# Editing a nanobody against vitellogenin-6

The target was a sequence from vitellogenin-6 (vit-6), a yolk protein of Caenorhabditis elegans: ANCVVKSTKINTFDQVAYRNQFTPCYSVLAKDCGSEKSEPRFVVLMKKINEKKEWKNVKVVYGENEIEMYKTEEGLICRVNGEEIEYQPESEIEKKQYNIIWLNKNTLKFDSDDVTVQFDGVNARIHLSALYRNQQCGLCGHYDNEKETEFYDAENQENTIPKFAKSYLYKDSKCN

The starting binder was this nanobody: QVQLVESGGGLVQPGGSLRLSCAASGFKFSSYAMNWVRQPPGKGLEWVSGISKSGDETTYADSVEGRFTIIRDNDKKMVYLQMTSLKTEDTAVYYCARDKYYDFETGYYAMDVEGQGTQVTVSS

The two are predicted to dock like this:
Amino acid sequence: ANCVVKSTKINTFDQVAYRNQFTPCYSVLAKDCGSEKSEPRFVVLMKKINEKKEWKNVKVVYGENEIEMYKTEEGLICRVNGEEIEYQPESEIEKKQYNIIWLNKNTLKFDSDDVTVQFDGVNARIHLSALYRNQQCGLCGHYDNEKETEFYDAENQENTIPKFAKSYLYKDSKCN
Amino acid sequence: QVQLVESGGGLVQPGGSLRLSCAASGFKFSSYAMNWVRQPPGKGLEWVSGISKSGDETTYADSVEGRFTIIRDNDKKMVYLQMTSLKTEDTAVYYCARDKYYDFETGYYAMDVEGQGTQVTVSS
Repeated sequence: ANCVVKSTKINTFDQVAYRNQFTPCYSVLAKDCGSEKSEPRFVVLMKKINEKKEWKNVKVVYGENEIEMYKTEEGLICRVNGEEIEYQPESEIEKKQYNIIWLNKNTLKFDSDDVTVQFDGVNARIHLSALYRNQQCGLCGHYDNEKETEFYDAENQENTIPKFAKSYLYKDSKCN
Repeated sequence: QVQLVESGGGLVQPGGSLRLSCAASGFKFSSYAMNWVRQPPGKGLEWVSGISKSGDETTYADSVEGRFTIIRDNDKKMVYLQMTSLKTEDTAVYYCARDKYYDFETGYYAMDVEGQGTQVTVSS
């Protein structure tokens, strides 16, 4: 299943499209919400990083790893646990549980068995394994083949689209 | 360098069977969904079948569903197309292709068709 996130529009895993505006604060696009354990296997976050341009920052938290991808005047940057990864054509950074692939100078792919994220600095495509059916939540919906539950918030309550979107703001020190 | 080498084509009678193979090299095969596409005589490329990177999801064109089966082996970096109940309209050059990236403007995947293909001819 795929979720497609553009500057002002999201098409969810269940093919429900709606308008969304990103802020300088991270929002949860997709998250492992099915675990009874305390820690999700993945969280995919996105925020706006420029007031006048549609540039975005995507962060993938995957296990104990934090992968950050964002656009700058110098091009697309990727950091793994704070360390910048240099561009090489068709290169990939292979780890035990995931890969990072430069598809070209302006397009990155985070690849794992659970979640795949393609990002070009503005737009993202998120692919989830079928194993996360009914176990995912976020701005990309619930992946349950049911359109009427797409806008249930982070506490699984039905809401208008604005309240649904606000419920997935990721809280940190500068965005509470 | 990315290489996709198709093989297994041939001449077969209607109702017959063939198994096509695609050997991949030069890229991390397990990170890409793979497809079979075909080019019938005098026509453009036509998508036939696709398989997810893990192999757990398969899709088929309506014209081949129920007759063709796509399989992959990530350890051997191979994609196969098992074809049964072949018809004359299945005559084409068959290519394997990887999904390279999602094109946000068109909503389609850009596919790499790199090989020479393998000819399948179904004729009585």

Residues are numbered sequentially along each chain, not by an antibody scheme. Every structure and outcome here came from prediction, and none was measured.

The site spanned several target strands and their neighboring loops. The binder's K28, R98 and K100 formed salt bridges with an acidic target loop carrying E90, E92 and E94, while its S31 and K53 met target D111. Binder Y102 and F104 lay against target V4 and R125. Each step edited the best design so far, called the baseline.

## Step 1: K28R and K100R

Two binder lysines became arginines. K28 had rested on target E92 and N99 and paired with E94, while K100 had paired with target E90.

The edits were expected to help, and both entered the baseline. R28 lay against target E94 and N99, R100 hydrogen-bonded to the backbone of target L103, and the backbone of binder G26 bonded to target E92. These contacts may have outweighed the lost salt bridges, though neither edit was tested alone.

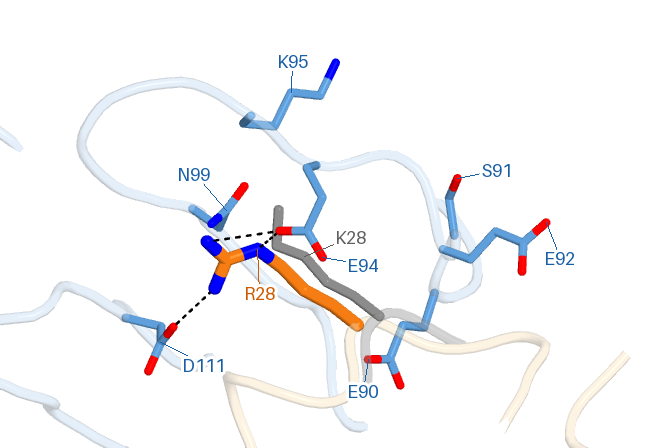
K28R near target E92, E94 and N99, with the old side chain gray, the new one orange and target residues blue. Here and below, any dashes link polar atoms that lie close in one sampled model; the text follows the consensus of the predictions, so the two can differ.

## Step 2: E57S, D99E and A110G

Binder E57 had hydrogen-bonded to the backbone of target A1. The binder's D99 and A110 had no lasting contact with the target.

This combination was expected to hurt badly and was dropped. The binder could no longer be placed reliably, leaving no contacts to explain the loss.

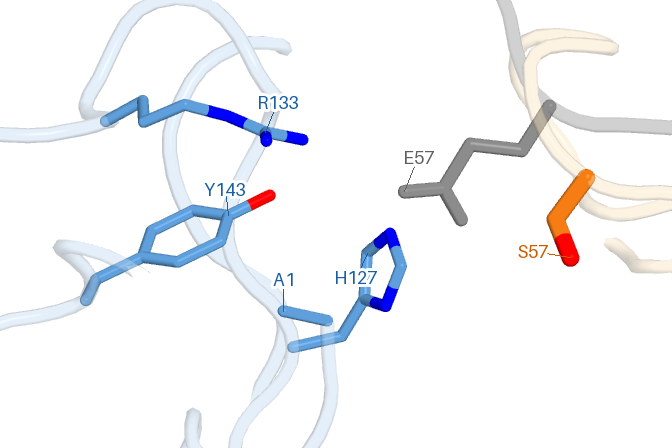
E57S with target A1, H127, R133 and Y143.

## Step 3: Y32M and E57Q

Binder Y32 had hydrogen-bonded to target E90 and leaned on both E90 and L103. Binder E57 had its bond to target A1.

The pair was expected to hurt severely, so the baseline stood. No trustworthy binding arrangement emerged. Methionine lacks tyrosine's ring and hydroxyl, a plausible cause, but E57Q could also have contributed.

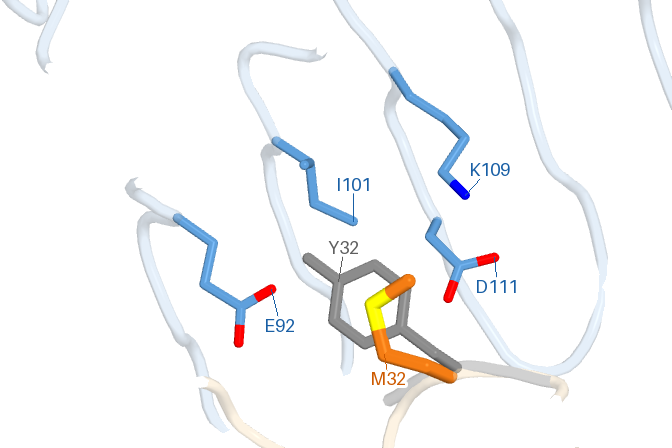
Y32M, with the old binder laid onto the new pose, near target E92, I101, K109 and D111.

## Step 4: A110G

Binder A110, which had no stable partner on the target, lost its methyl group.

That alone was expected to hurt, and alanine stayed. G110 found no partner either, and binder G26 lost its bond to target E92. Glycine may have loosened the binder's long third binding loop, which could account for part of the loss in step 2.

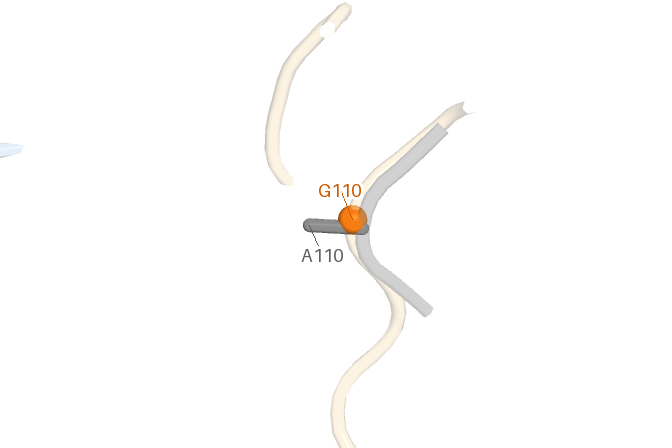
A110G, with no target residue close enough to draw.

## Step 5: E57S, D99E, Y108T and A110T

Of these binder residues, only E57 had consistently touched the target, at the backbone of A1.

Together the edits were expected to help, and all were carried forward. None of the new side chains held a target contact, so direct interactions did not explain the gain. E57S and D99E, both present in step 2, were evidently tolerable in this company.

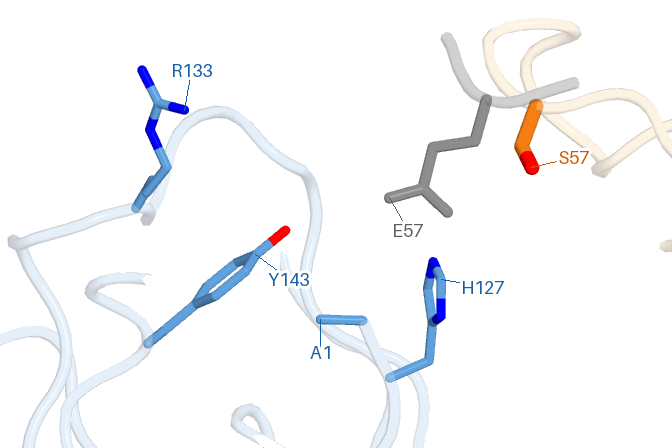
E57S and the target's A1, H127, R133 and Y143.

## Step 6: R28K and T110A

Both binder positions returned to their starting residues. R28 had lain against target E94 and N99, with a salt bridge to E94 and a backbone hydrogen bond to E90. T110 had no regular contact.

The reversal was expected to hurt and was discarded. K28 kept the packing and salt bridge but not the backbone bond. Binder G26 and K77 let go of target E92, and binder Y101 left target L103. A new salt bridge from binder E99 to target R125 apparently did not compensate.

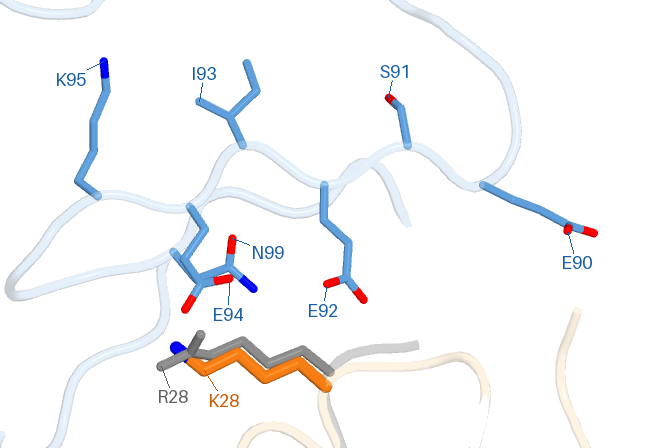
R28K beside target E90, E92, E94 and N99.

## Step 7: R28T, S30R and T110A

One binder arginine was removed and another added nearby. R28 had engaged target E90, E94 and N99, whereas binder S30 and T110 had no steady partners.

The set was expected to help and became the baseline. T28 hydrogen-bonded to the target backbone at S91 and I93. R30 did likewise at I93 and E94 and lay along target K95. Bonding to this loop's backbone may have suited it better than the earlier charge pairing, although no single edit could take the credit.

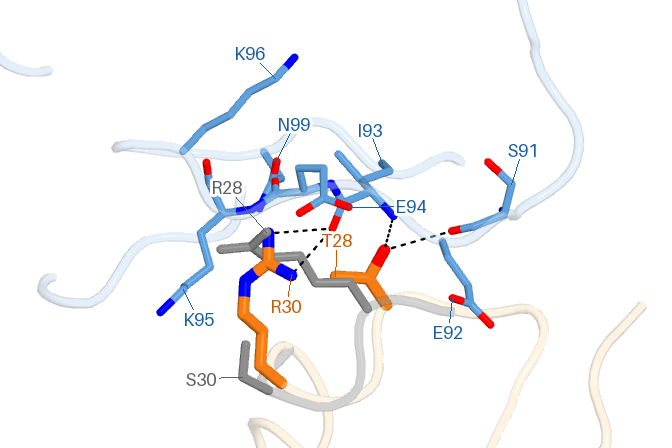
R28T and S30R beside target S91, I93, E94 and K95.

## Step 8: R100Y

Binder R100, which had hydrogen-bonded to the backbone of target L103, became tyrosine.

This was expected to make little difference, and the baseline kept arginine. Y100 only grazed L103, suggesting that the arginine's hydrogen bond was dispensable.

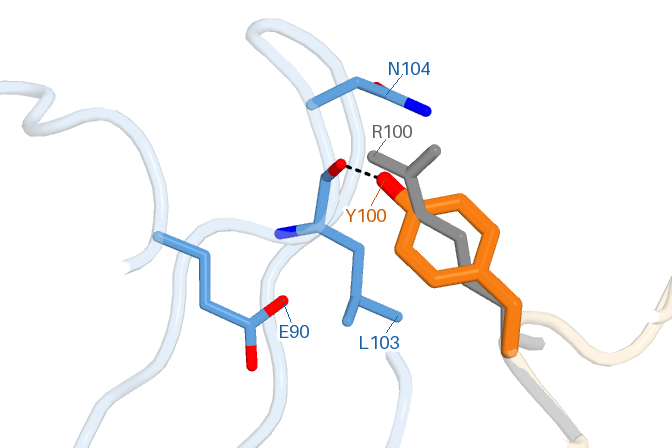
R100Y near target E90, L103 and N104.

## Step 9: T28R, R30S and S31N

Binder T28 and R30 had held the backbone of the target's acidic loop. Binder S31 had hydrogen-bonded to target D111 and, through its own backbone, to target K109.

These edits were expected to hurt greatly and were set aside. The modelled placement was too uncertain to read. Since R28 and S30 had served in earlier baselines, suspicion fell on the larger asparagine at 31, though it was not isolated.

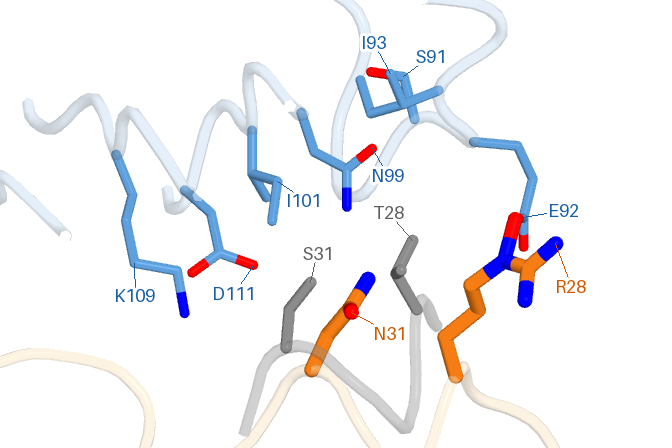
S31N and T28R with target S91, I93, N99, K109 and D111.

## Step 10: F27L, Y102W and Y109D

Binder F27 had rested on target E90. Y102 had covered target V4 and R125, its backbone bonding to Q118, and Y109 had bonded to target N2 and leaned on R125.

The net effect was expected to be neutral, and none was kept. L27 and W102 preserved the old contacts, W102 also reached target N2, and D109 formed a salt bridge with target R125. Binder T28 gained contacts while R30 lost its hold on the acidic loop, so gains and losses may have cancelled.

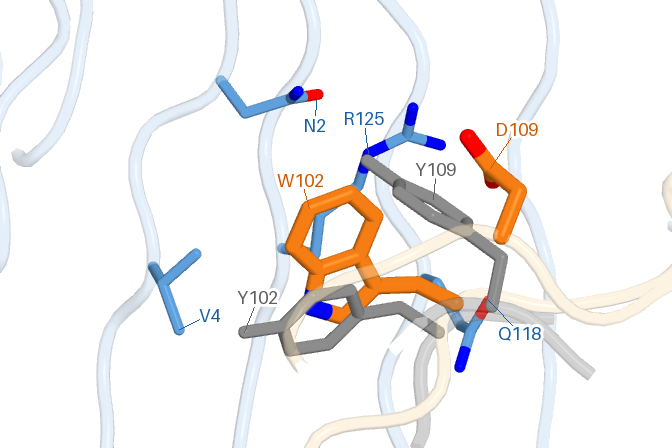
Y102W and Y109D against target N2, V4, Q118 and R125.

## Step 11: R100W

Tryptophan replaced binder R100, the hydrogen-bond partner of the target backbone at L103.

The edit was expected to hurt, so arginine remained. W100 hardly reached L103, and the binder shifted. Despite some new contacts, its G26 and T28 lost bonds to target E92, S91 and I93. Tyrosine had been tolerated here, so the bulkier double ring was a likelier cause than the missing charge.

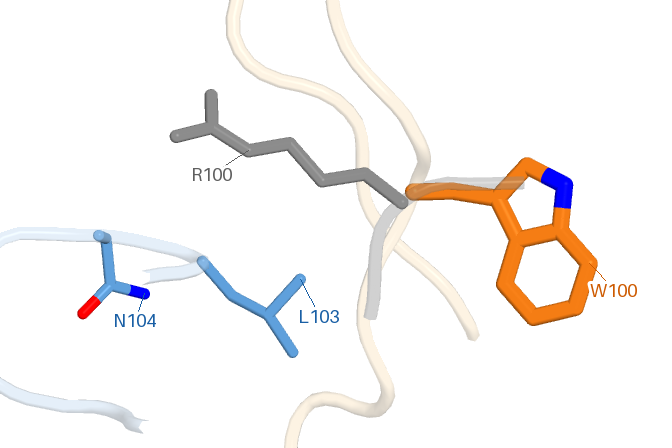
R100W next to target L103 and N104.

## Step 12: A33D, R100K and A110Y

Neither binder alanine had a persistent target contact, while R100 had its bond to target L103.

The trio was expected to help and was adopted. D33 and Y110 made no steady contact, K100 merely brushed L103, and binder Y32 stopped packing against target E90. The contacts offered no explanation for the improvement.

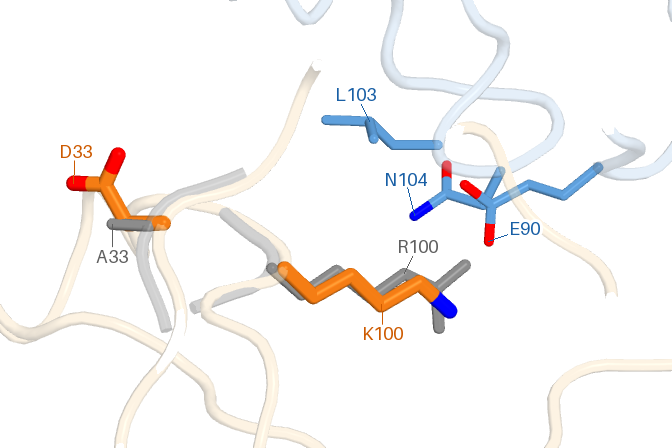
R100K and A33D with target E90, L103 and N104.

## Step 13: F104Y and Y110A

Binder F104 had nestled among target V4, D120, N123, A124 and R125, its backbone bonding to K6. Binder Y110 had no lasting contact.

The two edits were expected to hurt and were not retained. Yet Y104 kept those contacts and added hydrogen bonds to target Q118 and to the backbones of Q118, N123 and R125. Stripping water from its hydroxyl may have cost more than the bonds repaid, or losing Y110 may have been responsible.

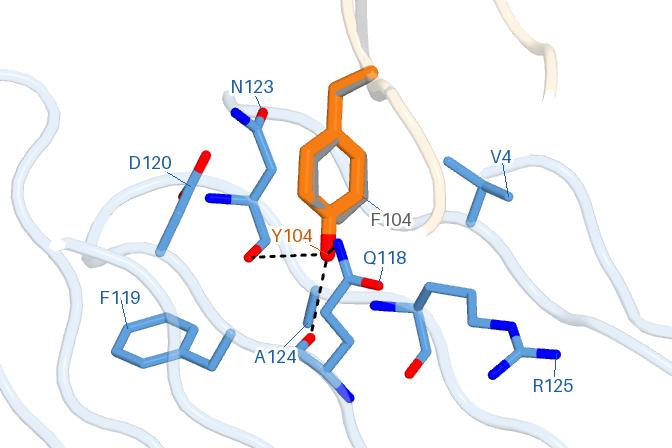
F104Y among target V4, Q118, D120, N123, A124 and R125.

## Step 14: Y110P

Binder Y110, still without a stable target partner, became proline.

Proline was expected to hurt, leaving the baseline unchanged. It made no steady contact itself, but binder Y32 moved its packing from target L103 to E90, and binder Y101 reached target L103 and N104. With glycine also unfavorable, position 110 seemed sensitive to residues with unusual backbone preferences.

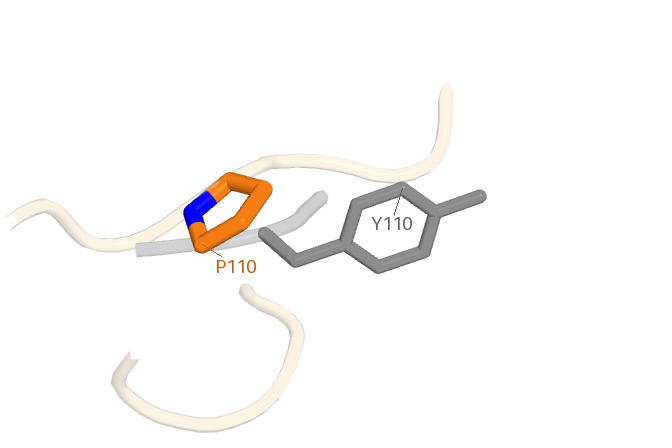
Y110P, with no target residue near enough to show.

## Step 15: T28Y and Y110A

Binder T28 had hydrogen-bonded to the backbones of target S91 and I93. Binder Y110 had no regular partner.

This pair was expected to help, and it formed the new baseline. Y28 kept a backbone-to-backbone bond with target S91, spread over I93, K95, N99 and I101, and hydrogen-bonded to N99. Binder S31 and Y32 gained contacts with target K109. Covering the isoleucines with a ring was the likely benefit, although Y110A came with it.

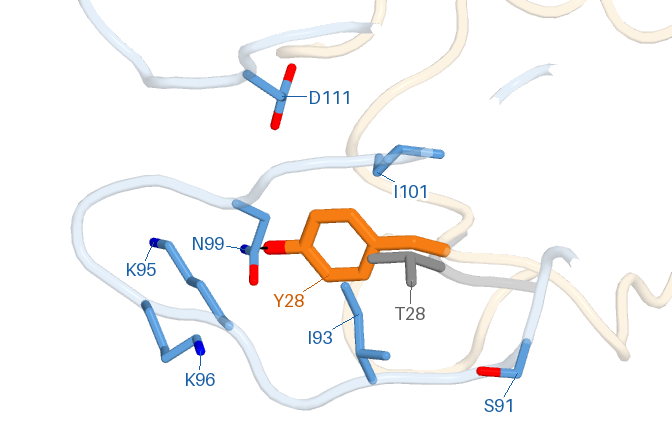
T28Y against target S91, I93, K95, N99 and I101.

## Step 16: Y28I

Isoleucine replaced binder Y28, which had covered target I93, K95, N99 and I101.

The swap was expected neither to help nor to hurt, and tyrosine stayed. I28 retained the backbone bond to target S91 and lay against E92, I93, E94, N99 and I101. Nonpolar bulk therefore seemed to matter more than tyrosine's hydroxyl.

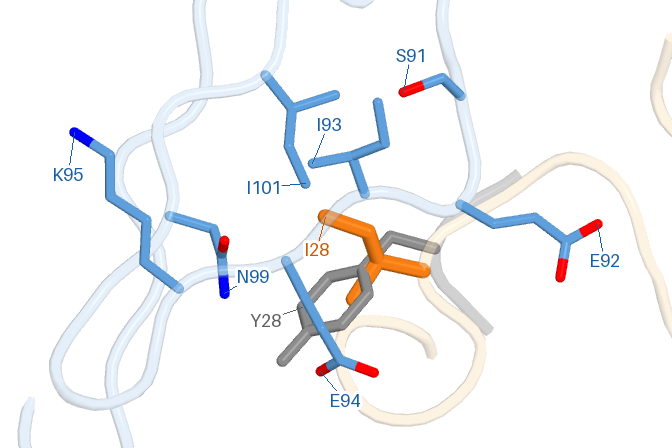
Y28I among target E92, I93, E94, N99 and I101.

## Step 17: F27R and Y28I

Binder F27 had only skimmed target E90, S91 and E92, while Y28 had its broad contact around target I93 and I101.

The combination was expected to hurt a great deal and was rejected. R27 formed a salt bridge with target E90, but I28 missed both target isoleucines, binder G26 lost target E92, and binder R30 left target K95. Because Y28I alone had been neutral, F27R was implicated. Phenylalanine probably supported the binder's own loop in a way a charged residue could not.

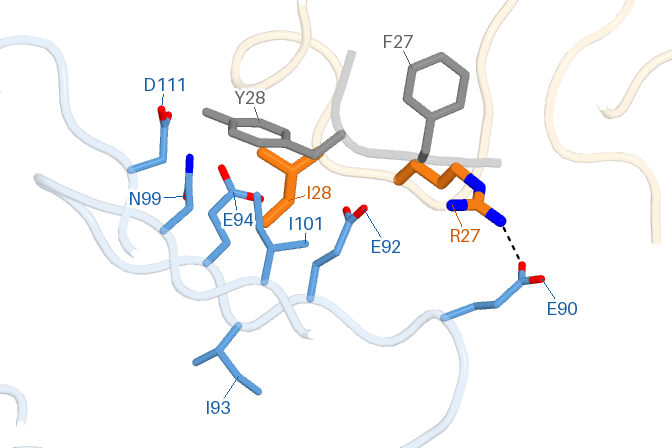
Y28I and F27R near target E90, E92, E94 and N99.

## Step 18: S31W

Binder S31, which had sat against target D111 and hydrogen-bonded to both D111 and K109, became tryptophan.

The edit was expected to hurt heavily, so serine was kept. W31 touched target Q97, Y98, N99, D111 and S112 but made none of serine's hydrogen bonds, and binder Y28 lost target I93 and N99. The large ring apparently did not fit this close polar spot without disturbing its neighbors.

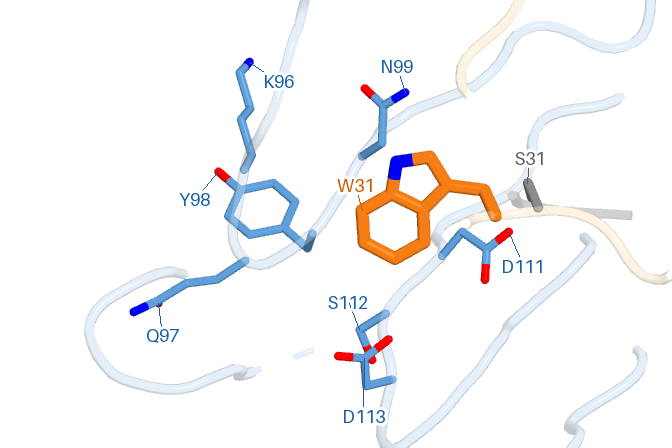
S31W beside target Q97, Y98, N99, D111 and S112.

## Step 19: Y32I

Binder Y32 had hydrogen-bonded to target E90 and rested on target L103 and K109.

Isoleucine was expected to hurt sharply and was not adopted. I32 made only glancing contact with K109, and the binder's G26, Y28 and S31 also lost interactions. A short, branched side chain presumably could not supply tyrosine's reach, flat surface and hydroxyl.

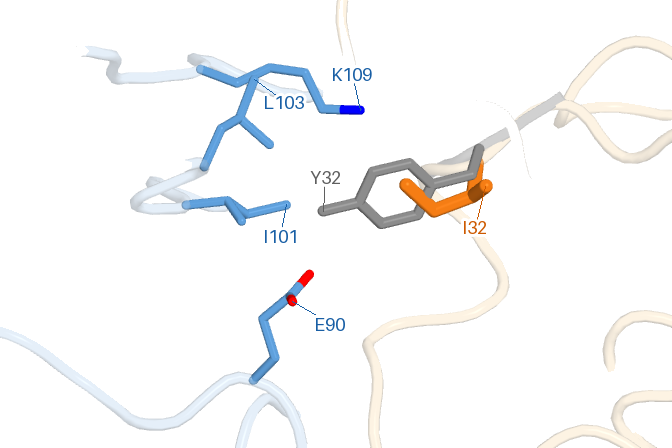
Y32I near target E90, I101, L103 and K109.

## What this target wants from a binder

The best design overall was the baseline from step 15: QVQLVESGGGLVQPGGSLRLSCAASGFYFRSYDMNWVRQPPGKGLEWVSGISKSGDSTTYADSVEGRFTIIRDNDKKMVYLQMTSLKTEDTAVYYCAREKYYDFETGTYAMDVEGQGTQVTVSS

It differed from the start by K28Y, S30R, A33D, E57S, D99E and Y108T. Its interface was confidently modelled and predicted to be far better than the original.

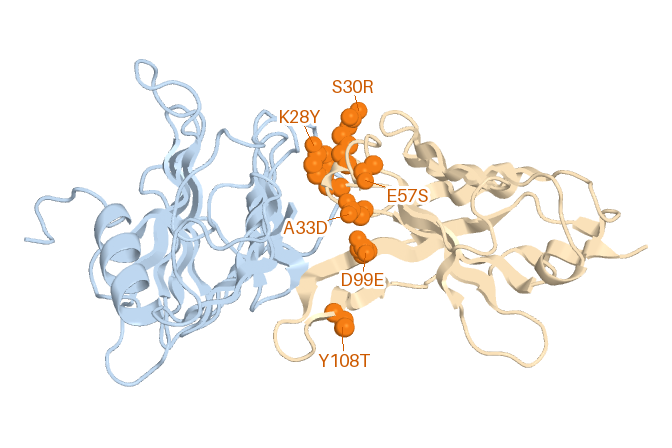
The final complex, with the target pale blue, the binder pale orange and side chains that differ from the start as orange spheres.

The predictions favored a close fit by the binder's first binding loop. At position 28 that meant a sizeable side chain, tyrosine or isoleucine, over target I93, N99 and I101. They preferred a small hydrogen-bonding serine at 31, facing target K109 and D111, and tyrosine at 32, reaching target E90 and L103. Position 27 fared best as a hydrophobic residue.

Around that loop, binder K53, K77 and R98 paired with target D111, E92 and E90, respectively, though these positions were never varied. The aromatic binder residues Y102, F104 and Y109 covered the patch around target V4 and R125, and no step that edited them improved on the baseline.

The predictions argued against tryptophan at binder positions 31 and 100, arginine at 27, isoleucine at 32, and glycine or proline at 110. An added salt bridge or hydrogen bond was no guarantee of better predicted binding, particularly when the binder's hold on the target's acidic loop slipped in exchange.